# Tuning a nanobody against an excisionase family DNA binding protein

A tyrosine on a helix is the landmark of this site, with an arginine-rich stretch of strands and loops beside it. The target is an excisionase family DNA binding protein from Streptomycetaceae, and the binder is a nanobody. Nothing here is measured in a lab: every structure is predicted, and every effect is judged from those predictions.

Target sequence: MATKEQATNNEFMSPKELAELLGLPLSSVYGFNAEGTAPRRVRLGRHIRYRRADVEAWLDRHVVDGGAK

Starting nanobody: QVQLVESGGGSVQAGGSLRLSCAASGQTSSIYIAGWFRQAPGKEREGVAALVRDGSYTYYADSVKGRFTVSLDNAKNTVYLQMNSLKPEDTALYYCAATDEDDVDVLRPESYQYWGQGTQVTVSA

Numbering runs sequentially along each chain, without an antibody scheme. The binder's CDR1 and CDR2 loops meet the target around its Tyr30, while an acidic CDR3 faces target Lys16, Arg41, Arg43, Arg46 and Arg49. Each step swaps binder residues in the template, the best design so far.

## The rim and the CDR3 aspartates

Step 1 is Tyr59→Met + Glu110→Asp. Tyr59 in CDR2 rests on target Ala34, and Glu110 in CDR3 grazes target Arg46. The predicted outcome is a less stable complex, so the template stays. Asp110 still grazes Arg46, but Met59 finds no lasting partner. Losing the ring's contact may be the cost, despite a new hydrogen bond from binder Tyr57 to the target Tyr30 backbone.

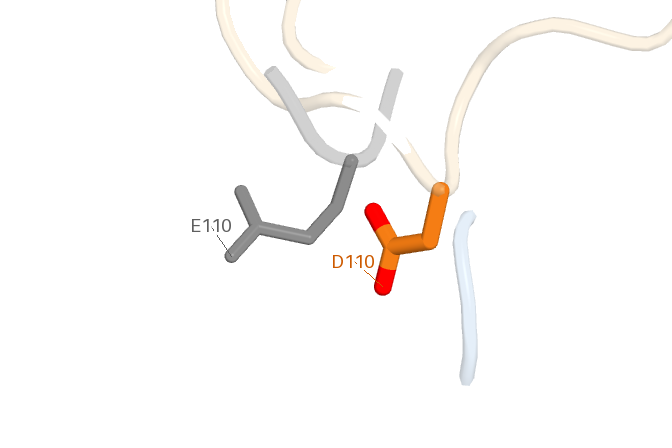
Glu110→Asp, with no target residue near enough to draw; close-ups show old side chains in gray, new ones in orange and target residues in blue. Here and below, any dashes link polar atoms that lie close in one sampled model; the discussion ignores those that don't recur across predictions.

Step 2 is Ile33→Val + Asp102→Tyr. Ile33 in CDR1 brushes target Tyr30. Asp102 in CDR3 forms a salt bridge with target Lys16, touches Leu26 and makes a backbone hydrogen bond to Tyr30. This variant is predicted to bind far more loosely and is dropped. It cannot be placed reliably, so its contacts are unknown. Replacing a small acid with a bulky ring is the likelier cause.

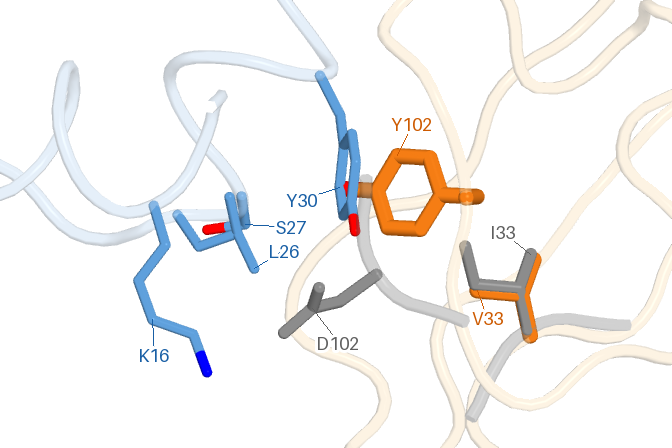
Asp102→Tyr + Ile33→Val, overlaid on the template's pose, with target Lys16, Leu26, Ser27 and Tyr30.

Step 3 is Asp103→Thr + Val104→Trp, both in CDR3. Asp103 lies against target Pro15 and His47, hydrogen-bonds to His47, pairs backbones with Ile48 and forms a salt bridge with Arg49. Val104 skims target Tyr30, Arg46 and Ile48. The variant is expected to bind much more weakly than the template, which stays. No dependable pose emerges. Threonine cannot supply the charge, and tryptophan may crowd the loop.

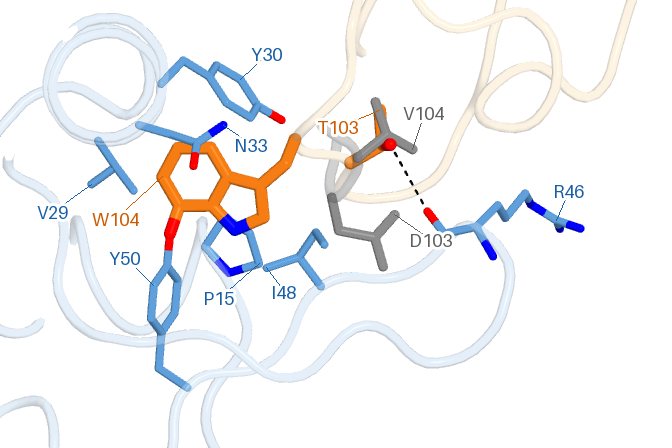
Val104→Trp + Asp103→Thr, with target Pro15, Val29, Tyr30, Asn33, Arg46, Ile48 and Tyr50.

Step 4 is Tyr32→Lys + Asp102→Pro + Arg108→His. Tyr32 in CDR1 leans on target Leu26 and Tyr30, Asp102 pairs with target Lys16, and Arg108 in CDR3 lies against target Arg43 despite their like charges. Binding is expected to decrease, so the swaps are discarded. The pose is uncertain. Trading a ring for a positive charge could hurt, as could proline, which lacks both the acid and a backbone NH.

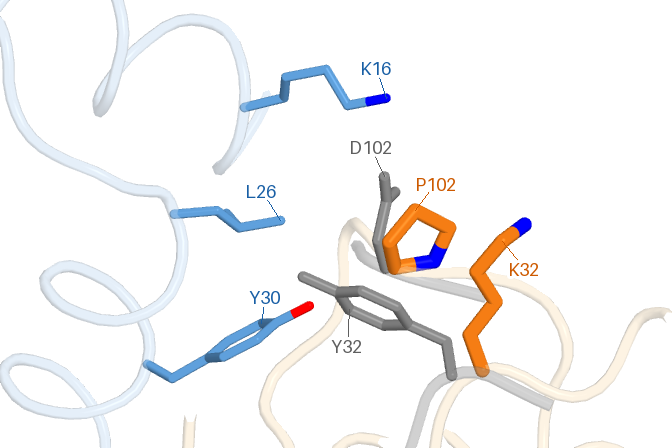
Asp102→Pro + Tyr32→Lys, with target Lys16, Leu26 and Tyr30.

Step 5 is Ile33→Val + Asp103→Tyr. Ile33 sits at the edge of target Tyr30, while Asp103 engages target Pro15, His47, Ile48 and Arg49. All told, the variant is predicted to bind far more weakly and is rejected. Again its placement is unreliable. Both small threonine and large tyrosine at 103 now accompany a large loss, suggesting that the carboxylate matters.

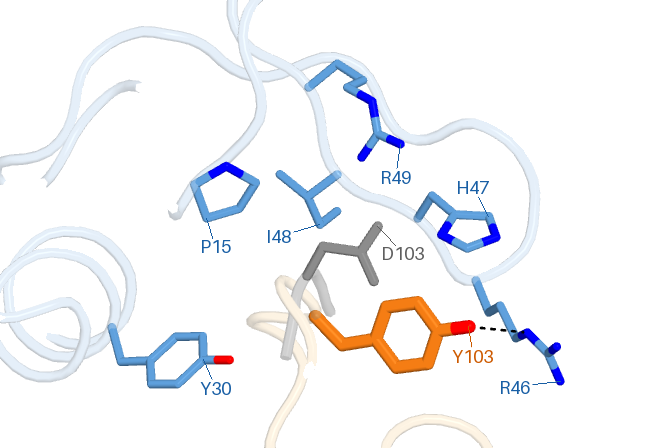
Asp103→Tyr, with target Pro15, Tyr30, Arg46, His47, Ile48 and Arg49.

## Around target Tyr30

Step 6 is Ser56→Gln + Tyr59→Leu + Val106→Phe. Ser56 in CDR2 grazes target Ser27, Tyr59 covers target Ala34, and Val106 in CDR3 just reaches target Tyr30. The swaps destabilize the modelled complex and are not kept. Phe106 settles against Tyr30 and binder Val104 against target Arg46, but Gln56 and Leu59 have no stable contacts. As in step 1, losing the ring at 59 may outweigh the gains.

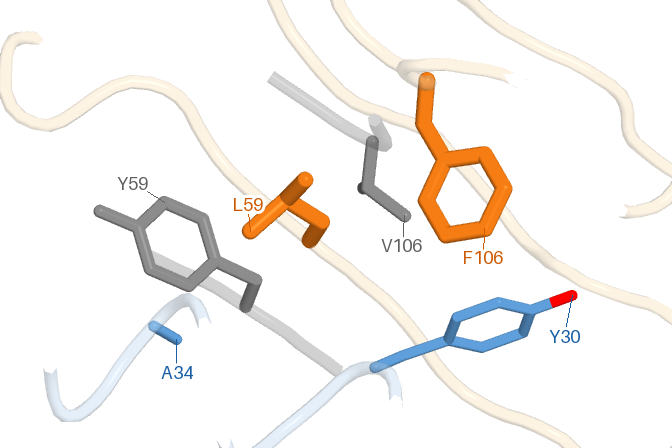
Val106→Phe + Tyr59→Leu, with target Tyr30 and Ala34.

Step 7 is Tyr32→Phe + Ser56→Leu + Asp102→Ile. The old residues meet target Leu26 and Tyr30, Ser27 (lightly), and Lys16, Leu26 and Tyr30, respectively. The prediction is much looser binding, and the template stands. No trustworthy pose results. Every replacement of Asp102 so far removes a charge facing Lys16, a plausible shared cause, though none comes alone.

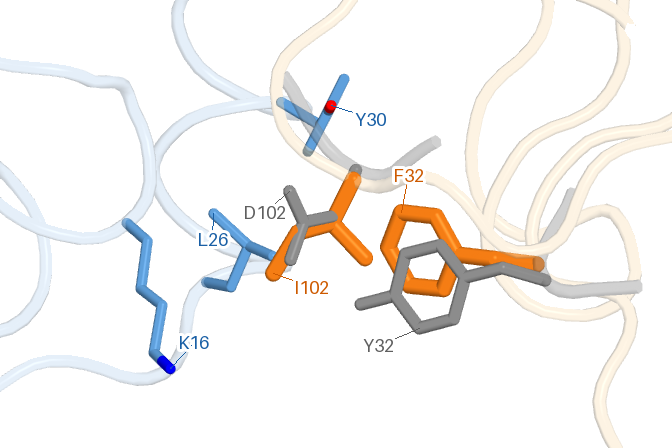
Asp102→Ile + Tyr32→Phe, with target Lys16, Leu26 and Tyr30.

Step 8 is Tyr32→Phe + Val106→Asn + Arg108→Val. Tyr32 and, faintly, Val106 touch target Tyr30, while Arg108 flanks target Arg43. This variant is predicted to show weaker binding and is set aside. With the pose in doubt, contacts cannot explain the loss, although polar asparagine may be a poor neighbor for an aromatic ring.

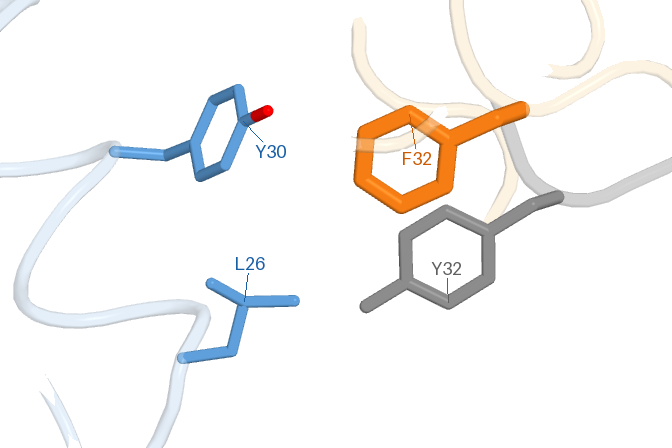
Tyr32→Phe, with target Leu26 and Tyr30.

Step 9 is Val52→Leu, at a CDR2 position resting on target Tyr30. Binding is expected to fall, so valine stays. Leu52 reaches target Ser27 as well as Tyr30, and its neighbors shift: binder Tyr57 leaves Tyr30, Tyr59 moves onto it, and Asp103 and Val104 gain backbone hydrogen bonds to it. The longer side chain probably disturbs a snug fit. More contacts need not mean a better interface.

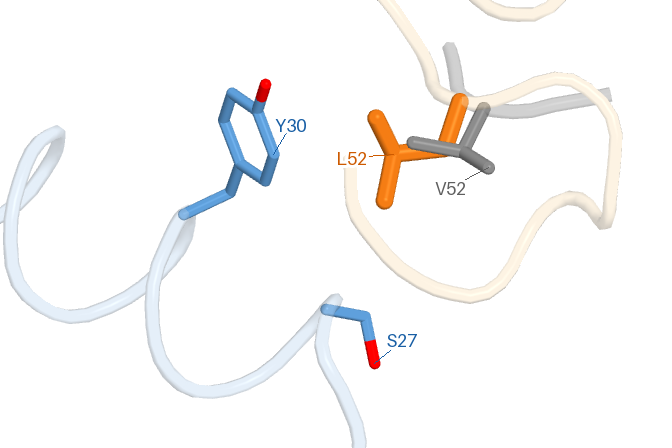
Val52→Leu, with target Ser27 and Tyr30.

## CDR3 and the arginine-rich stretch

Step 10 is Ala34→Leu + Glu101→Tyr + Arg108→Gln. The binder's own Ala34, in CDR1, has no regular target contact. Glu101 in CDR3 forms a salt bridge with target Arg46, and Arg108 adjoins target Arg43. All told, the variant is predicted to bind more strongly and becomes the template. Tyr101 lies against Arg46 and His47, Gln108 keeps touching Arg43, and binder Glu110 gains a backbone hydrogen bond to Arg46. Leu34 stays off the interface. A ring may suit the flat faces of arginine and histidine, but no swap can be credited separately.

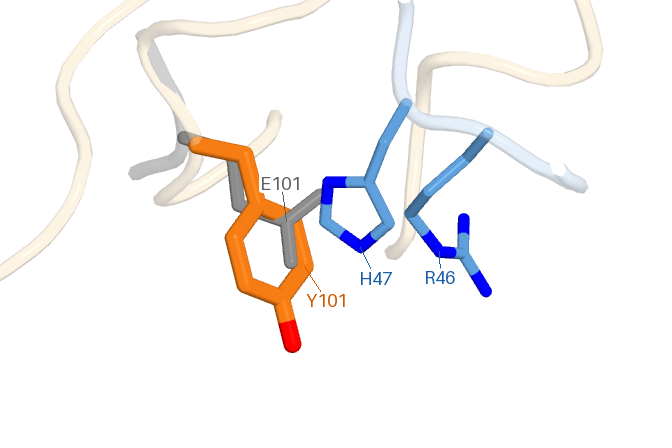
Glu101→Tyr, with target Arg46 and His47.

Step 11 is Asp103→Tyr + Asp105→Ser + Ser111→Thr, all in CDR3. Asp103 and Asp105 form salt bridges with target Arg49 and Arg41, respectively, and Ser111 skims target Arg43 and Arg46. The predicted complex is greatly destabilized, so the template stays. There is no convincing pose, probably because acids are withdrawn from a strongly positive surface.

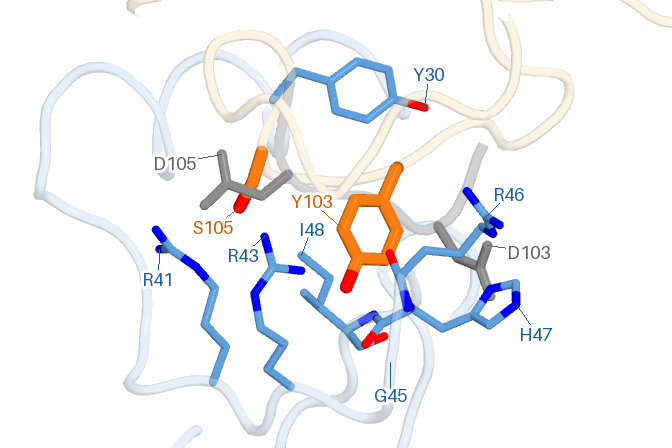
Asp103→Tyr + Asp105→Ser, overlaid on the template's pose, with target Tyr30, Arg41, Arg43, Gly45, Arg46, His47 and Ile48.

Step 12 is Val106→Ile + Gln108→Arg. In this template Val106 sits against target Tyr30, and Gln108 against target Arg43. The variant is predicted to bind more tightly and takes over as template. Both contacts persist, and binder Val104 now meets target Arg46. Isoleucine may fill the space beside Tyr30 better, while arginines can stack despite their like charges. Either could contribute.

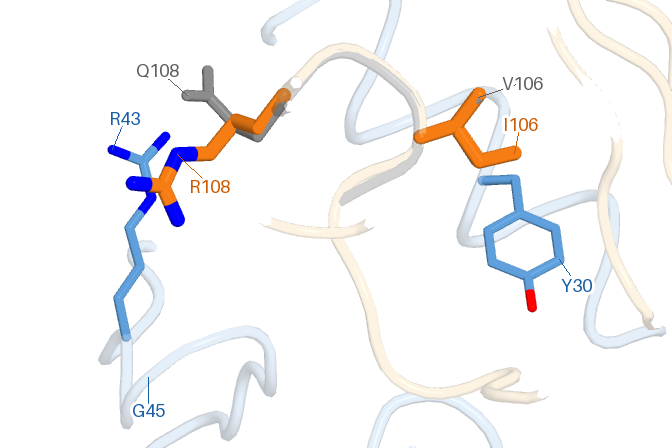
Gln108→Arg + Val106→Ile, with target Tyr30, Arg43 and Gly45.

Step 13 is Glu110→Lys, at a residue with a backbone hydrogen bond to target Arg46. The variant is expected to bind on par with the template and is not adopted. That bond survives, binder Arg108 gains one to the target Gly45 backbone, and binder Val104 leaves Arg46. A backbone contact can likely tolerate a reversed side-chain charge.

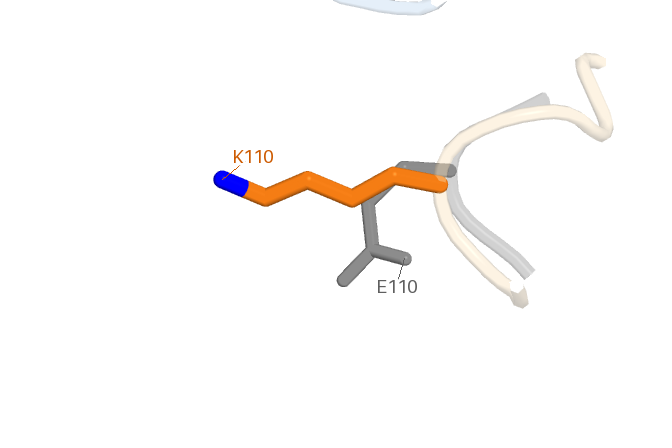
Glu110→Lys, with no target residue near enough to draw.

## The flanks of the CDR3 contact

Step 14 is Tyr32→Ile + Ile106→Leu + Gln113→Arg. Tyr32 and Ile106 both press on target Tyr30, and Gln113 in CDR3 grazes target Arg46. Binding is expected to drop sharply, so the template stays. Leu106 still meets Tyr30, but Ile32 only brushes target Leu26, and Arg113 has no lasting partner. Binder Asp105 gains contact with target Ile48, while Asp102 loses Leu26 and Tyr112 loses its backbone hydrogen bond to Arg46. Removing the tyrosine at 32 may be part of the cause.

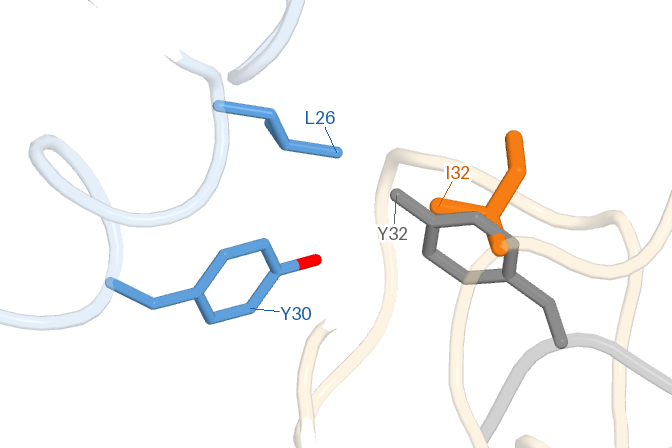
Tyr32→Ile, with target Leu26 and Tyr30.

Step 15 is Arg108→Glu, reversing the charge beside target Arg43. All told, predicted binding is about the same, and arginine stays. Glu108 keeps the contact and adds a salt bridge with Arg43. Charge seems to matter little here, perhaps because water screens it.

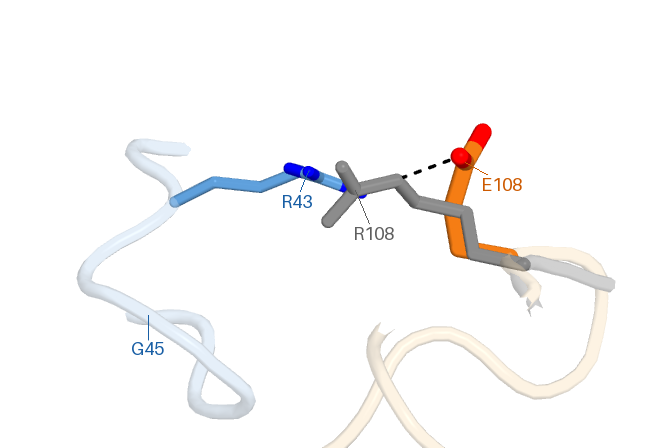
Arg108→Glu, with target Arg43 and Gly45.

Step 16 is Tyr59→Val + Asp103→Lys. Tyr59 covers target Ala34, and Asp103 bonds with target His47, Ile48 and Arg49. The computed outcome is a far less stable complex, and both swaps are dropped. The binder cannot be placed with confidence. Lysine would put a positive charge beside Arg49, and valine probably falls short of Ala34.

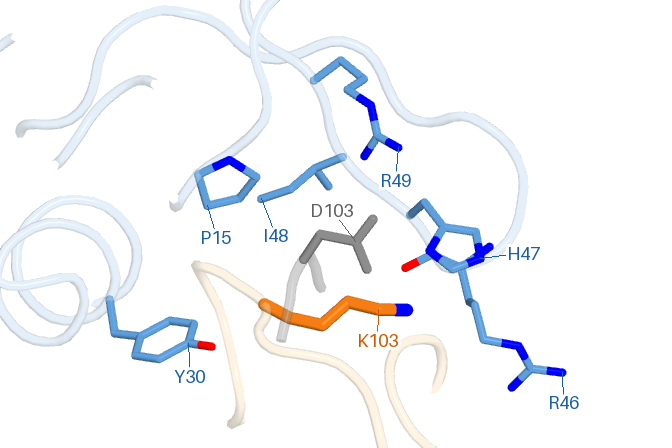
Asp103→Lys, overlaid on the template's pose, with target Pro15, Tyr30, Arg46, His47, Ile48 and Arg49.

Step 17 is Leu107→Pro, at a CDR3 residue that only grazes target Ala34. This variant is predicted to bind more tightly and becomes the template. Pro107 has no steady contact itself. Binder Asp105 now rests on target Ile48 and Arg108 hydrogen-bonds to the target Gly45 backbone, while Val104 leaves Arg46. Proline may stiffen the loop in a favorable shape.

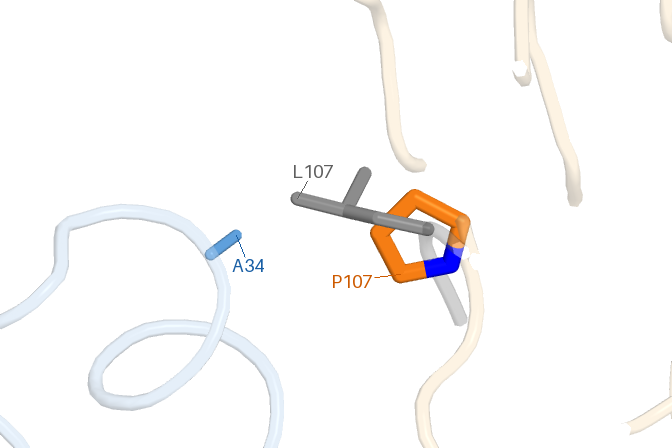
Leu107→Pro, with target Ala34.

## The resulting complex

The best design carries Ala34→Leu + Glu101→Tyr + Val106→Ile + Leu107→Pro, with Arg108 restored. Its interface is modelled with confidence, and its predicted binding is far better than at the start.

Final nanobody: QVQLVESGGGSVQAGGSLRLSCAASGQTSSIYILGWFRQAPGKEREGVAALVRDGSYTYYADSVKGRFTVSLDNAKNTVYLQMNSLKPEDTALYYCAATDYDDVDIPRPESYQYWGQGTQVTVSA

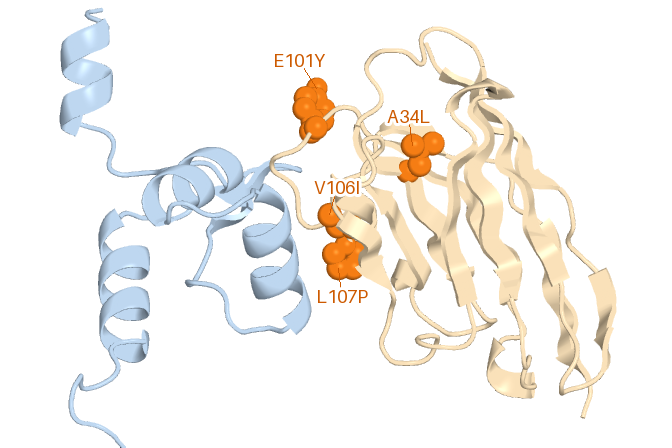
The whole final complex, with the target pale blue, the binder pale orange and side chains that differ from the start as orange spheres.

## What this target wants

Around target Tyr30, the predictions favor closely fitted aromatic and branched side chains: binder Tyr32, Val52, Tyr57 and Ile106, with Tyr59 covering target Ala34.

Along the basic stretch, they favor binder Asp103 against target His47, Ile48 and Arg49, and Asp105 against Arg41 and Arg43. Asp102 also appears worth keeping, although only its backbone hydrogen bond to Tyr30 remains in the final model. The evidence for all these acids comes from combined swaps.

Not every target arginine needs an opposing charge. The favored design sets Tyr101 against Arg46 and His47, and binder positions 108 and 110 accept either sign. Proline at 107 is favored, probably for loop shape.

The predictions argue against replacing the aspartates at 102, 103 and 105, giving up the tyrosines at 32 and 59, or enlarging Val52 to leucine.